The target was a cysteine methyltransferase from Gammaproteobacteria.

Target sequence: MALSLDLKRSIWQVVASIPVGRVATYGQIASMAGQPGRARWVGRLLSELPQATTLPWHRVVNASGQITNPHALIQIQRLALEGIKVNNARLSLKQHQWQP

Starting binder: MSFEEYFEKALDEIVKDEELKEEIVIDFIVAGVPRNYDPKDVSKEDARKRLEEFFKSPEGKRSERKRKLYFEVLDRLFELINQ

Co-folded model of the target and the binder:
């Protein structure tokens, strides 16, 4: 129980640390939370968040910079407000990926 | 006892709704209230300042109706730490 709770909160902490105007991949979040190779778990955890959450889930994309979640339009709009251009549901990781 | 353990205890005393507890935890993280430091190294004044800044942010304004509750949790947290 404590390990599961610590993992969830560690992932939330990493996501909350992504700066405005930057993005991270699901795999990057997993690795930074001490769980390399668990990108699918990160995706599942973020999908369970309510829409009203303050966690900046919109700054998380897949390994190719593609937006594939069911709330893609909301994500694209929030990224645009932060100065990140999305074309055909893809953004440039080279330009926008968080380099902590 | 760790900061997280004190935080959980303060939450459990004040809040019964598990979903609301999770919202508060996320909002404290987003606000930048420290969680992985020695509890005695965390300034209550700094934590209060971070929560005030959170409620001024676009994200935190959506939680404004819960401001009183969040400061109750923070106050209780530091009471437990300083016992």
């Amino acid at each position: 129980m404590a390990l599961s709770l610590d993992l969830k909160r560690s992932i939330w902490q990493v996501v909350a640390s992504i700066p405005v105007g930057r993005v991270a991949t699901y795999g990057q979040i997993a690795s930074m939370a001490g769980q390399p190779g668990r990108a699918r778990w990160v995706g599942r955890l973020l999908s369970e968040l309510p829409q009203a959450t303050t966690l900046p889930w919109h700054r998380v994309v897949n390994a190719s910079g593609q937006i594939t979640n069911p709330h893609a339009l909301i994500q694209i709009q929030r990224l645009a407000l932060e100065g990140i251009k999305v074309n055909n549901a893809r953004l440039s990781l080279k330009q926008h990926q968080w380099q902590p | 006892m760790s900061f997280e353990e004190y935080f959980e205890k303060a939450l459990d005393e004040i809040v019964k709704d598990e979903e609301l507890k999770e919202e508060i935890v996320i909002d404290f993280i987003v606000a930048g209230v420290p969680r992985n430091y020695d509890p005695k190294d965390v300034s209550k004044e700094d934590a209060r300042k971070r929560l005030e800044e959170f409620f001024k942010s676009p994200e935190g304004k959506r939680s404004e109706r819960k401001r009183k509750l969040y400061f109750e949790v923070l106050d209780r947290l530091f009471e437990l730490i300083n016992q």

All structures here were predicted, and every change in binding came from a computational model's assessment of them, not from measurement.

## Trial 1: E22W

E22W underperformed the starting design, the first baseline, in silico. In the binder's second helix, E22 had formed a salt bridge with target K8 and rested against target W12. Tryptophan lay against target L5, K8 and W12, but the added surface apparently did not repay the lost charge pair. Binder R35 also came near the like-charged target R9.

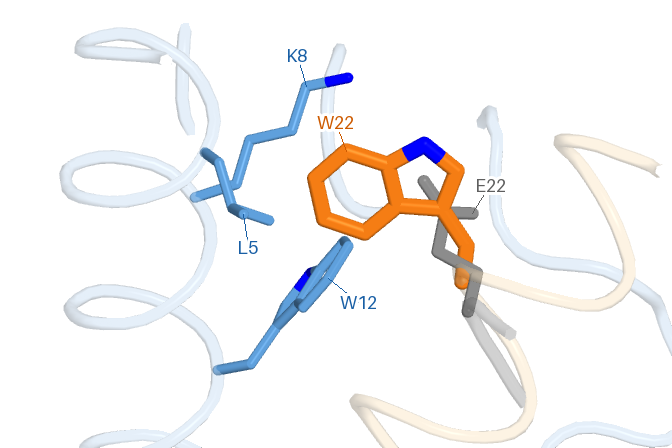
E22W beside target L5, K8 and W12, with the old side chain gray, the new one orange and target residues blue. Throughout, dashed lines are the polar contacts of just the one model drawn; the text counts only contacts that most of the models share.

## Trial 2: E22S

With E22S, computed binding went down sharply. The binder adopted a different pose, in which serine hydrogen-bonded to target Q13. This short, neutral side chain kept neither the K8 salt bridge nor the W12 contact, which may together have anchored the original arrangement.

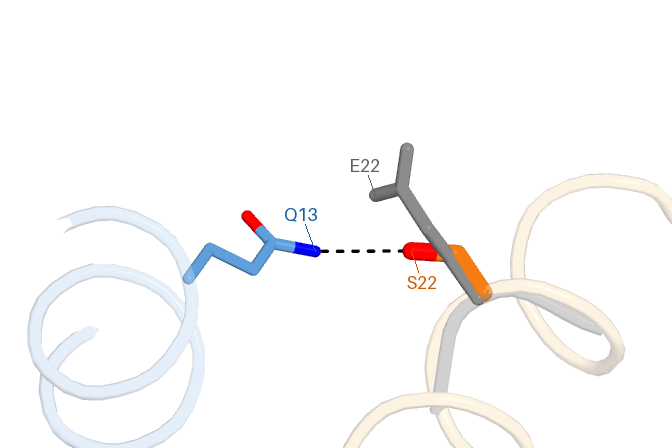
E22S near target Q13, with the old binder laid onto the new pose.

## Trial 3: E8Q

E8Q was predicted to be strongly deleterious. E8, in the binder's first helix, had made a salt bridge with target R9. With glutamine, similar in shape but uncharged, the binder could not be placed reliably, leaving no new contacts to interpret.

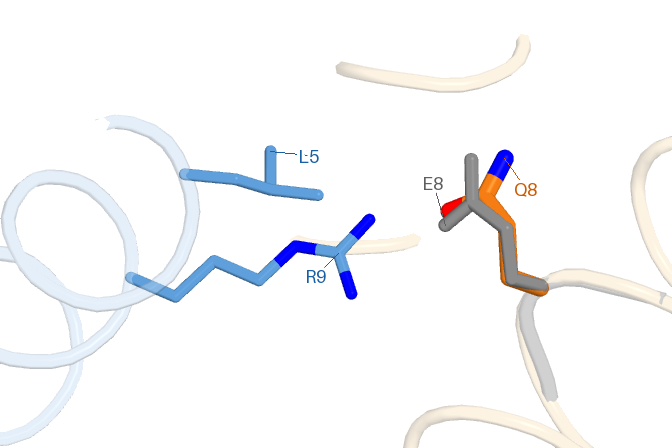
E8Q near target L5 and R9, with the variant laid onto the earlier pose.

## Trial 4: E4Q

E4Q underperformed badly in silico. E4, a helical turn from E8, also paired with target R9, whereas glutamine made no lasting contact. The pose shifted, and binder E8 and V25 lost R9 while binder R62 lost its hydrogen bond to the target T53 backbone. E4 therefore seemed to help position the whole binder.

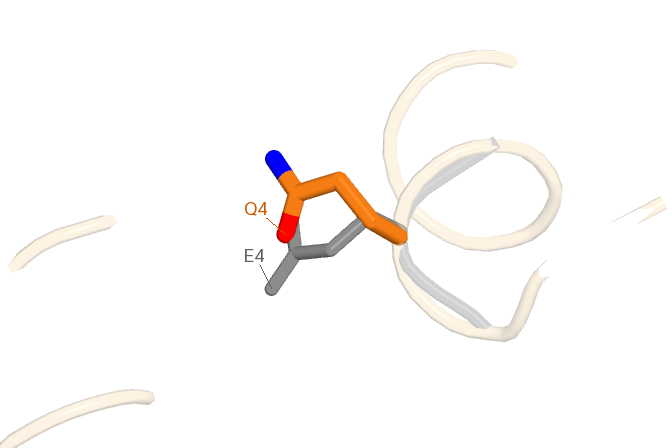
E4Q, with the old binder laid onto the new pose and no target residue close enough to draw.

## Trial 5: I26M

I26M was predicted to be very harmful. From the second helix, I26 had nestled against target W12 and L55. Methionine is also hydrophobic, yet it gave no dependable pose, suggesting that isoleucine's compact, branched shape mattered.

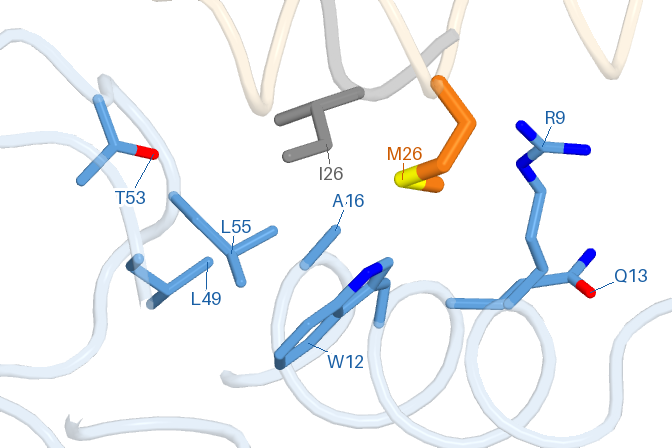
I26M among target R9, W12, Q13, A16, L49, T53 and L55.

## Trial 6: I26W

Computed binding fell steeply with I26W. The binder's placement again became uncertain. The large indole probably could not fit where isoleucine had met target W12 and L55.

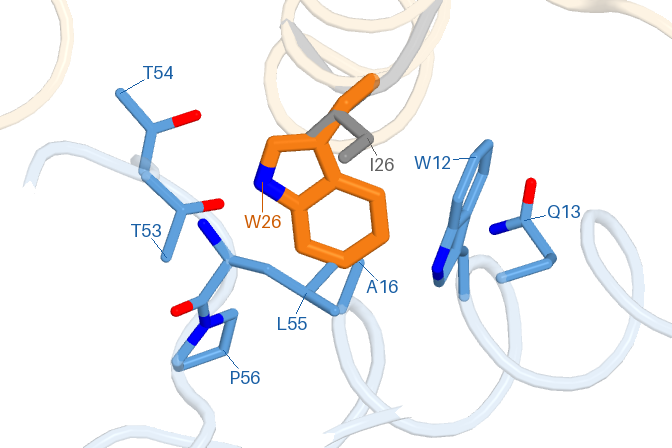
I26W laid onto the earlier pose, near target W12, Q13, A16 and T53 through P56.

## Trial 7: E8R

E8R fell far short of the baseline in silico. It put a positive charge where glutamate had paired with target R9, and no reliable complex emerged. Repulsion between the arginines was a plausible contributor.

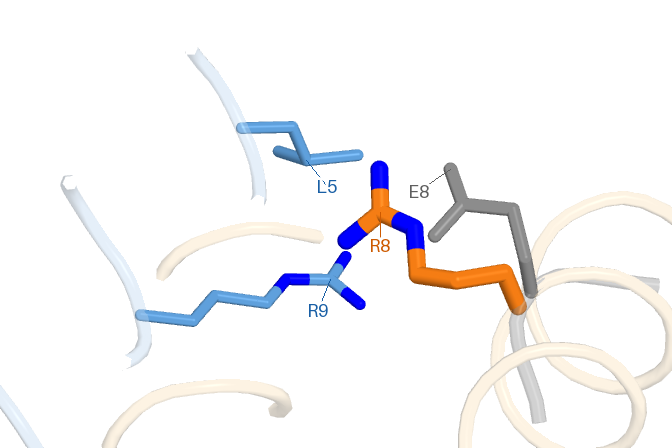
E8R near target L5 and R9, with the variant laid onto the earlier pose.

## Trial 8: V30L

The prediction for V30L was strongly deleterious. V30, in the second helix, had sat against target loop residues T54 and L55. Leucine kept T54 but traded L55 for A16, and binder F54 lost its own contact with target T54. The longer side chain seemed to spoil a close fit against the loop.

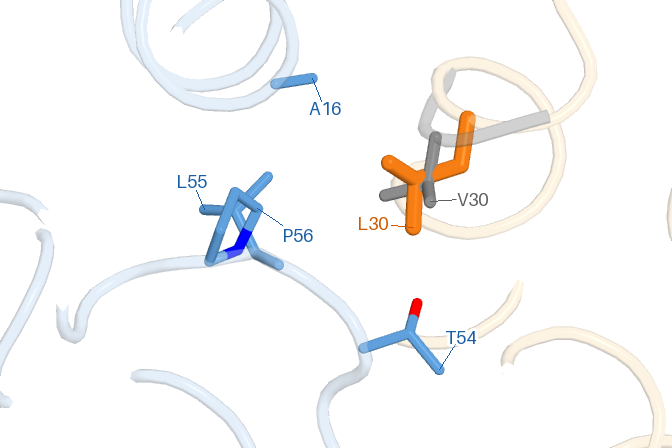
V30L beside target A16, T54, L55 and P56.

## Trial 9: I29T

I29T drove computed binding far down. I29, on the same helix, had covered target W12 and Q13, and the variant had no trustworthy pose. Threonine retains the branching but is smaller and polar, so lost hydrophobic coverage of W12 was a likely cause.

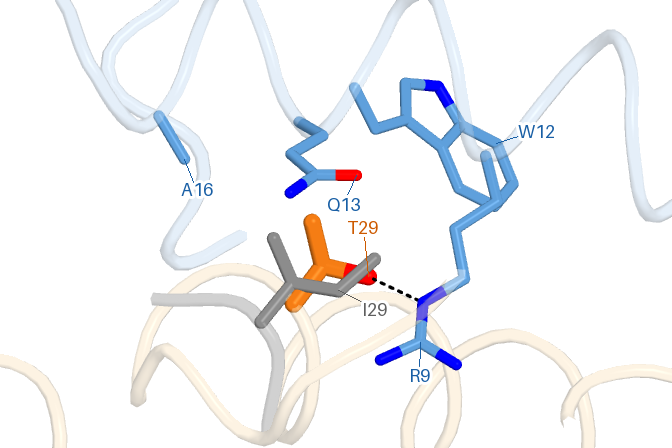
I29T beside target R9, W12, Q13 and A16.

## Trial 10: E4R

E4R was predicted to be highly harmful. The salt bridge with target R9 disappeared, the arginine found no stable partner, and the binder docked differently. Together with E4Q, this suggested that R9 favored an acid at this position.

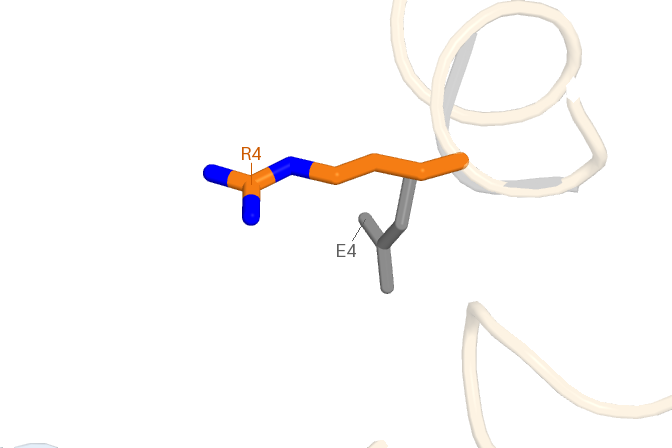
E4R, with the old binder laid onto the new pose and no target residue within drawing range.

## Trial 11: E8L

E8L outperformed the baseline in silico and replaced it. Leucine gave up the salt bridge and only grazed target R9, so that charge pair was dispensable and its loss could not alone explain E8Q or E8R. Leucine's hydrophobicity may have suited this part of the helix, but the contacts did not explain the gain.

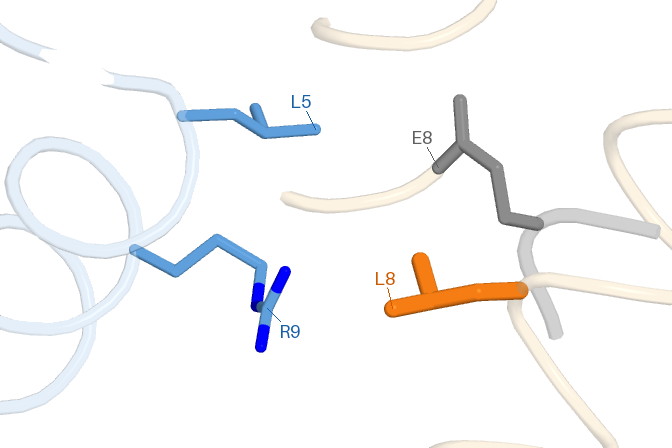
E8L beside target L5 and R9.

## Trial 12: V30H

With V30H, computed binding dropped heavily against the new baseline. No convincing pose remained. A bulkier, polar ring presumably fitted poorly where valine had met target T54 and L55.

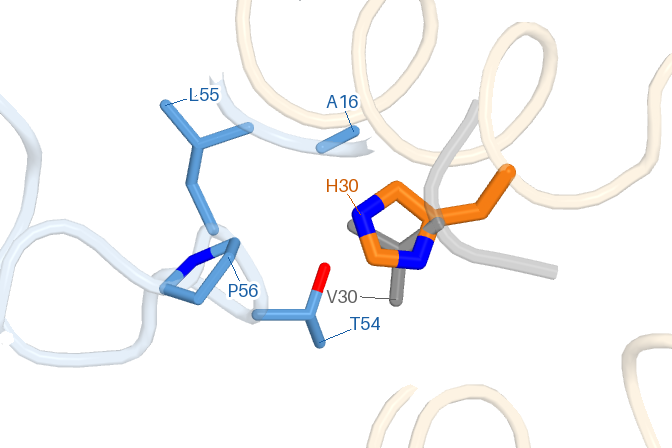
V30H beside target A16, T54, L55 and P56.

## Trial 13: E4P + R62Y

E4P + R62Y was predicted to be deleterious. Proline touched target R9 but could not form a salt bridge. R62, in the fourth helix, had hydrogen-bonded to the backbone of target A52 and T53, while tyrosine made no persistent contact. Binder L8 and V25 gained contact with target L5, but binder V30 lost L55. Neither replacement could be blamed individually.

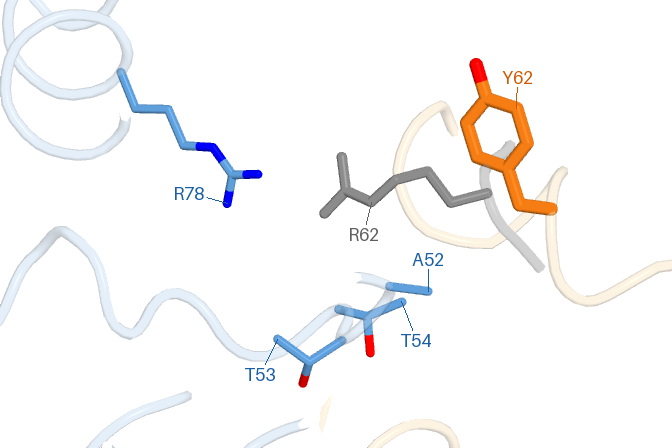
R62Y near target A52, T53, T54 and R78.

## Trial 14: E22W + F54N

E22W + F54N underperformed by a wide margin in silico. The pair removed the salt bridge to target K8 and the third-helix phenyl ring that leaned on target T54, and the pose became unreliable. E22W alone had cost less, which hinted that binder F54 mattered, although that earlier comparison predated E8L.

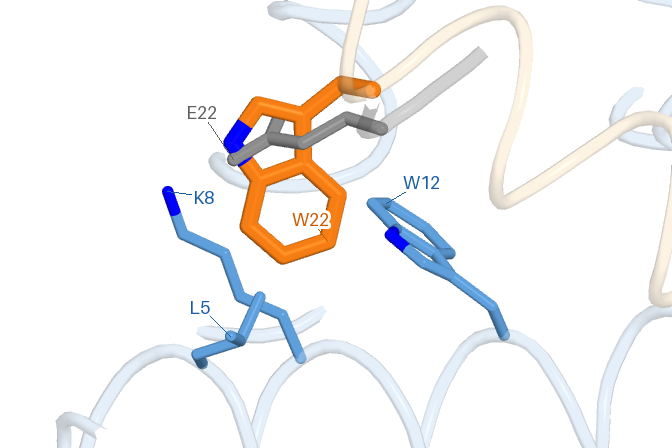
E22W beside target L5, K8 and W12.

## Trial 15: E22L

Computed binding went down with E22L. Leucine kept the contact with target W12 and reached P50, but lost the K8 salt bridge. Like tryptophan, it cost less than serine had, suggesting that covering W12 did part of the job at this position and the negative charge added to it.

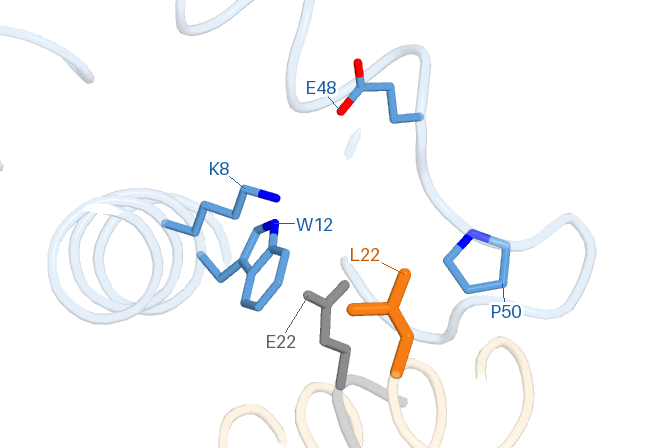
E22L among target K8, W12, E48 and P50.

## Trial 16: P34L

P34L was predicted to be beneficial and joined E8L in the baseline. Proline, in the loop after the second helix, had made no sustained contact with the target. Leucine just brushed target Q13, and binder E4 gained packing against target R9. These small differences did not clearly account for the gain, which might also have reflected a freer loop backbone.

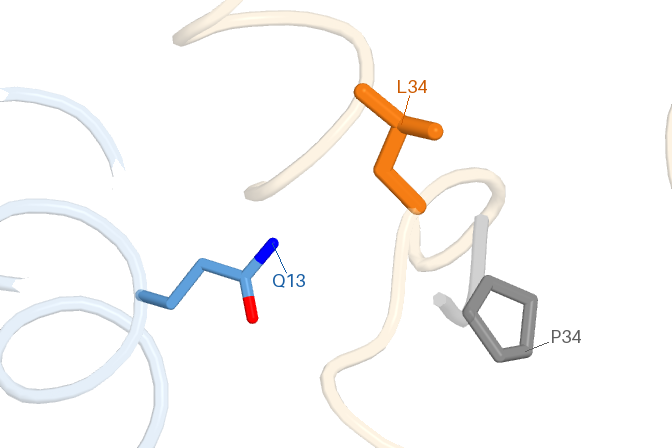
P34L near target Q13.

## Trial 17: R62E + S63D

R62E + S63D underperformed in silico. R62 had lain near the positive target R78, so acids in the fourth helix might have seemed complementary, but neither engaged the target consistently. The hydrogen bonds to the target A52 and T53 backbone were lost, as was S63's faint contact with T54. Those bonds may have outweighed any repulsion, though the replacements were not separated.

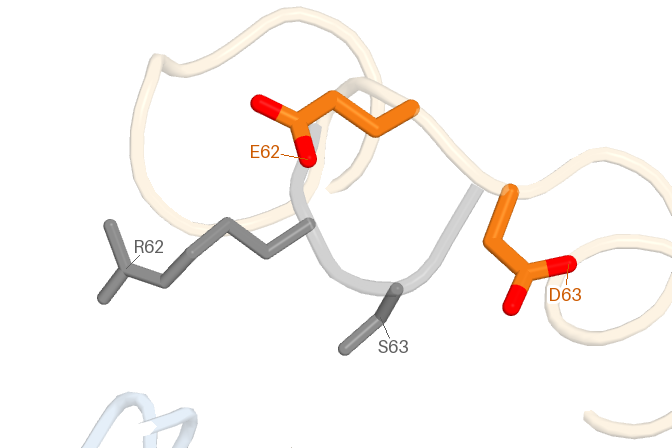
R62E + S63D, with the old binder laid onto the new pose and no target residue near enough to show.

## Trial 18: V30P

V30P was predicted to be severely harmful. Valine's contacts with target T54 and L55 gave way to an uncertain pose. Proline lacks a backbone NH and may have distorted the helix, but the losses with leucine and histidine suggested that valine's shape also counted.

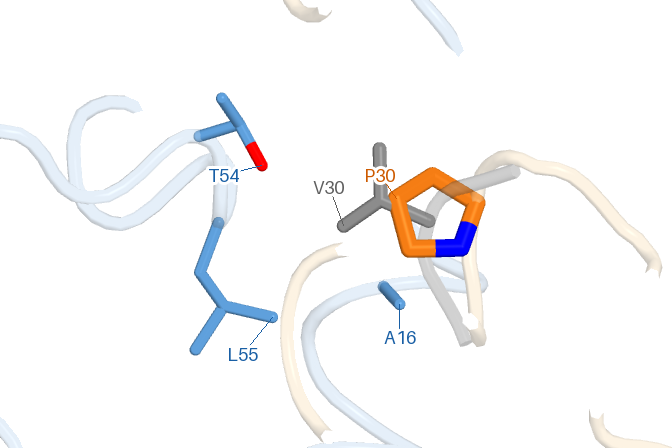
V30P beside target A16, T54 and L55.

## Trial 19: E19K + V25I

Computed binding went up with E19K + V25I, and both second-helix replacements entered the baseline. Position 19 stayed clear of the target as either residue. Isoleucine kept valine's contacts with target R9 and W12 and extended to L5, while binder E4 lost its extra packing against R9. The added hydrophobic reach was a plausible explanation, but neither replacement was tried alone.

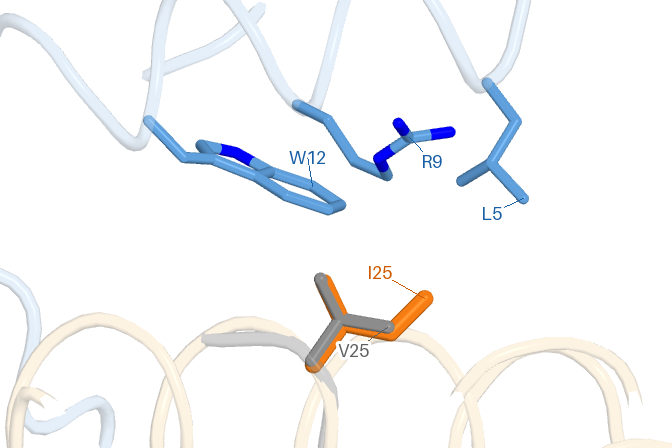
V25I beside target L5, R9 and W12.

## The final design

The best design carried E8L + E19K + V25I + P34L. It far outperformed the starting binder in silico, with a confidently predicted interface.

Final binder: MSFEEYFLKALDEIVKDEKLKEEIIIDFIVAGVLRNYDPKDVSKEDARKRLEEFFKSPEGKRSERKRKLYFEVLDRLFELINQ

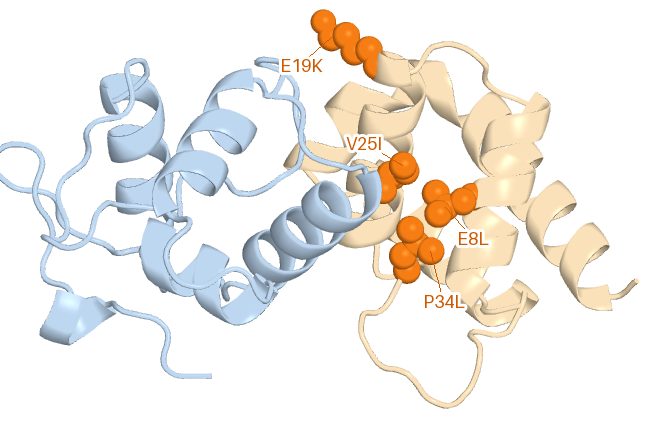
The whole final complex, with the target pale blue, the binder pale orange and side chains differing from the start as orange spheres.

## What the target wanted

The predictions favored a binder helix presenting branched hydrophobic side chains to target W12 and its neighbors. Binder I25 met L5, R9 and W12, I26 met W12 and L55, I29 met W12 and Q13, and V30 met T54 and L55. Every replacement tried at 26, 29 or 30 was predicted to be very harmful, even the hydrophobic ones.

Around this core, the predictions favored acids at binder position 4, pairing with target R9 and hydrogen-bonding to Q13, and at 22, pairing with K8 while lying against W12. Leucine was preferred at 8 and 34, despite making little direct contact.

The target loop was held by binder D27 hydrogen-bonding to T54, F54 and E59 resting against T54, E23 against P50, and R62 donating hydrogen bonds to the A52 and T53 backbone. Evidence here was thinner: F54 and R62 were changed only in pairs, and the others never.

The changes the predictions argued against were removing the charge at 4 or 22, placing glutamine or arginine at 8, and adding bulk, polarity or proline to the closely fitted positions 26, 29 and 30.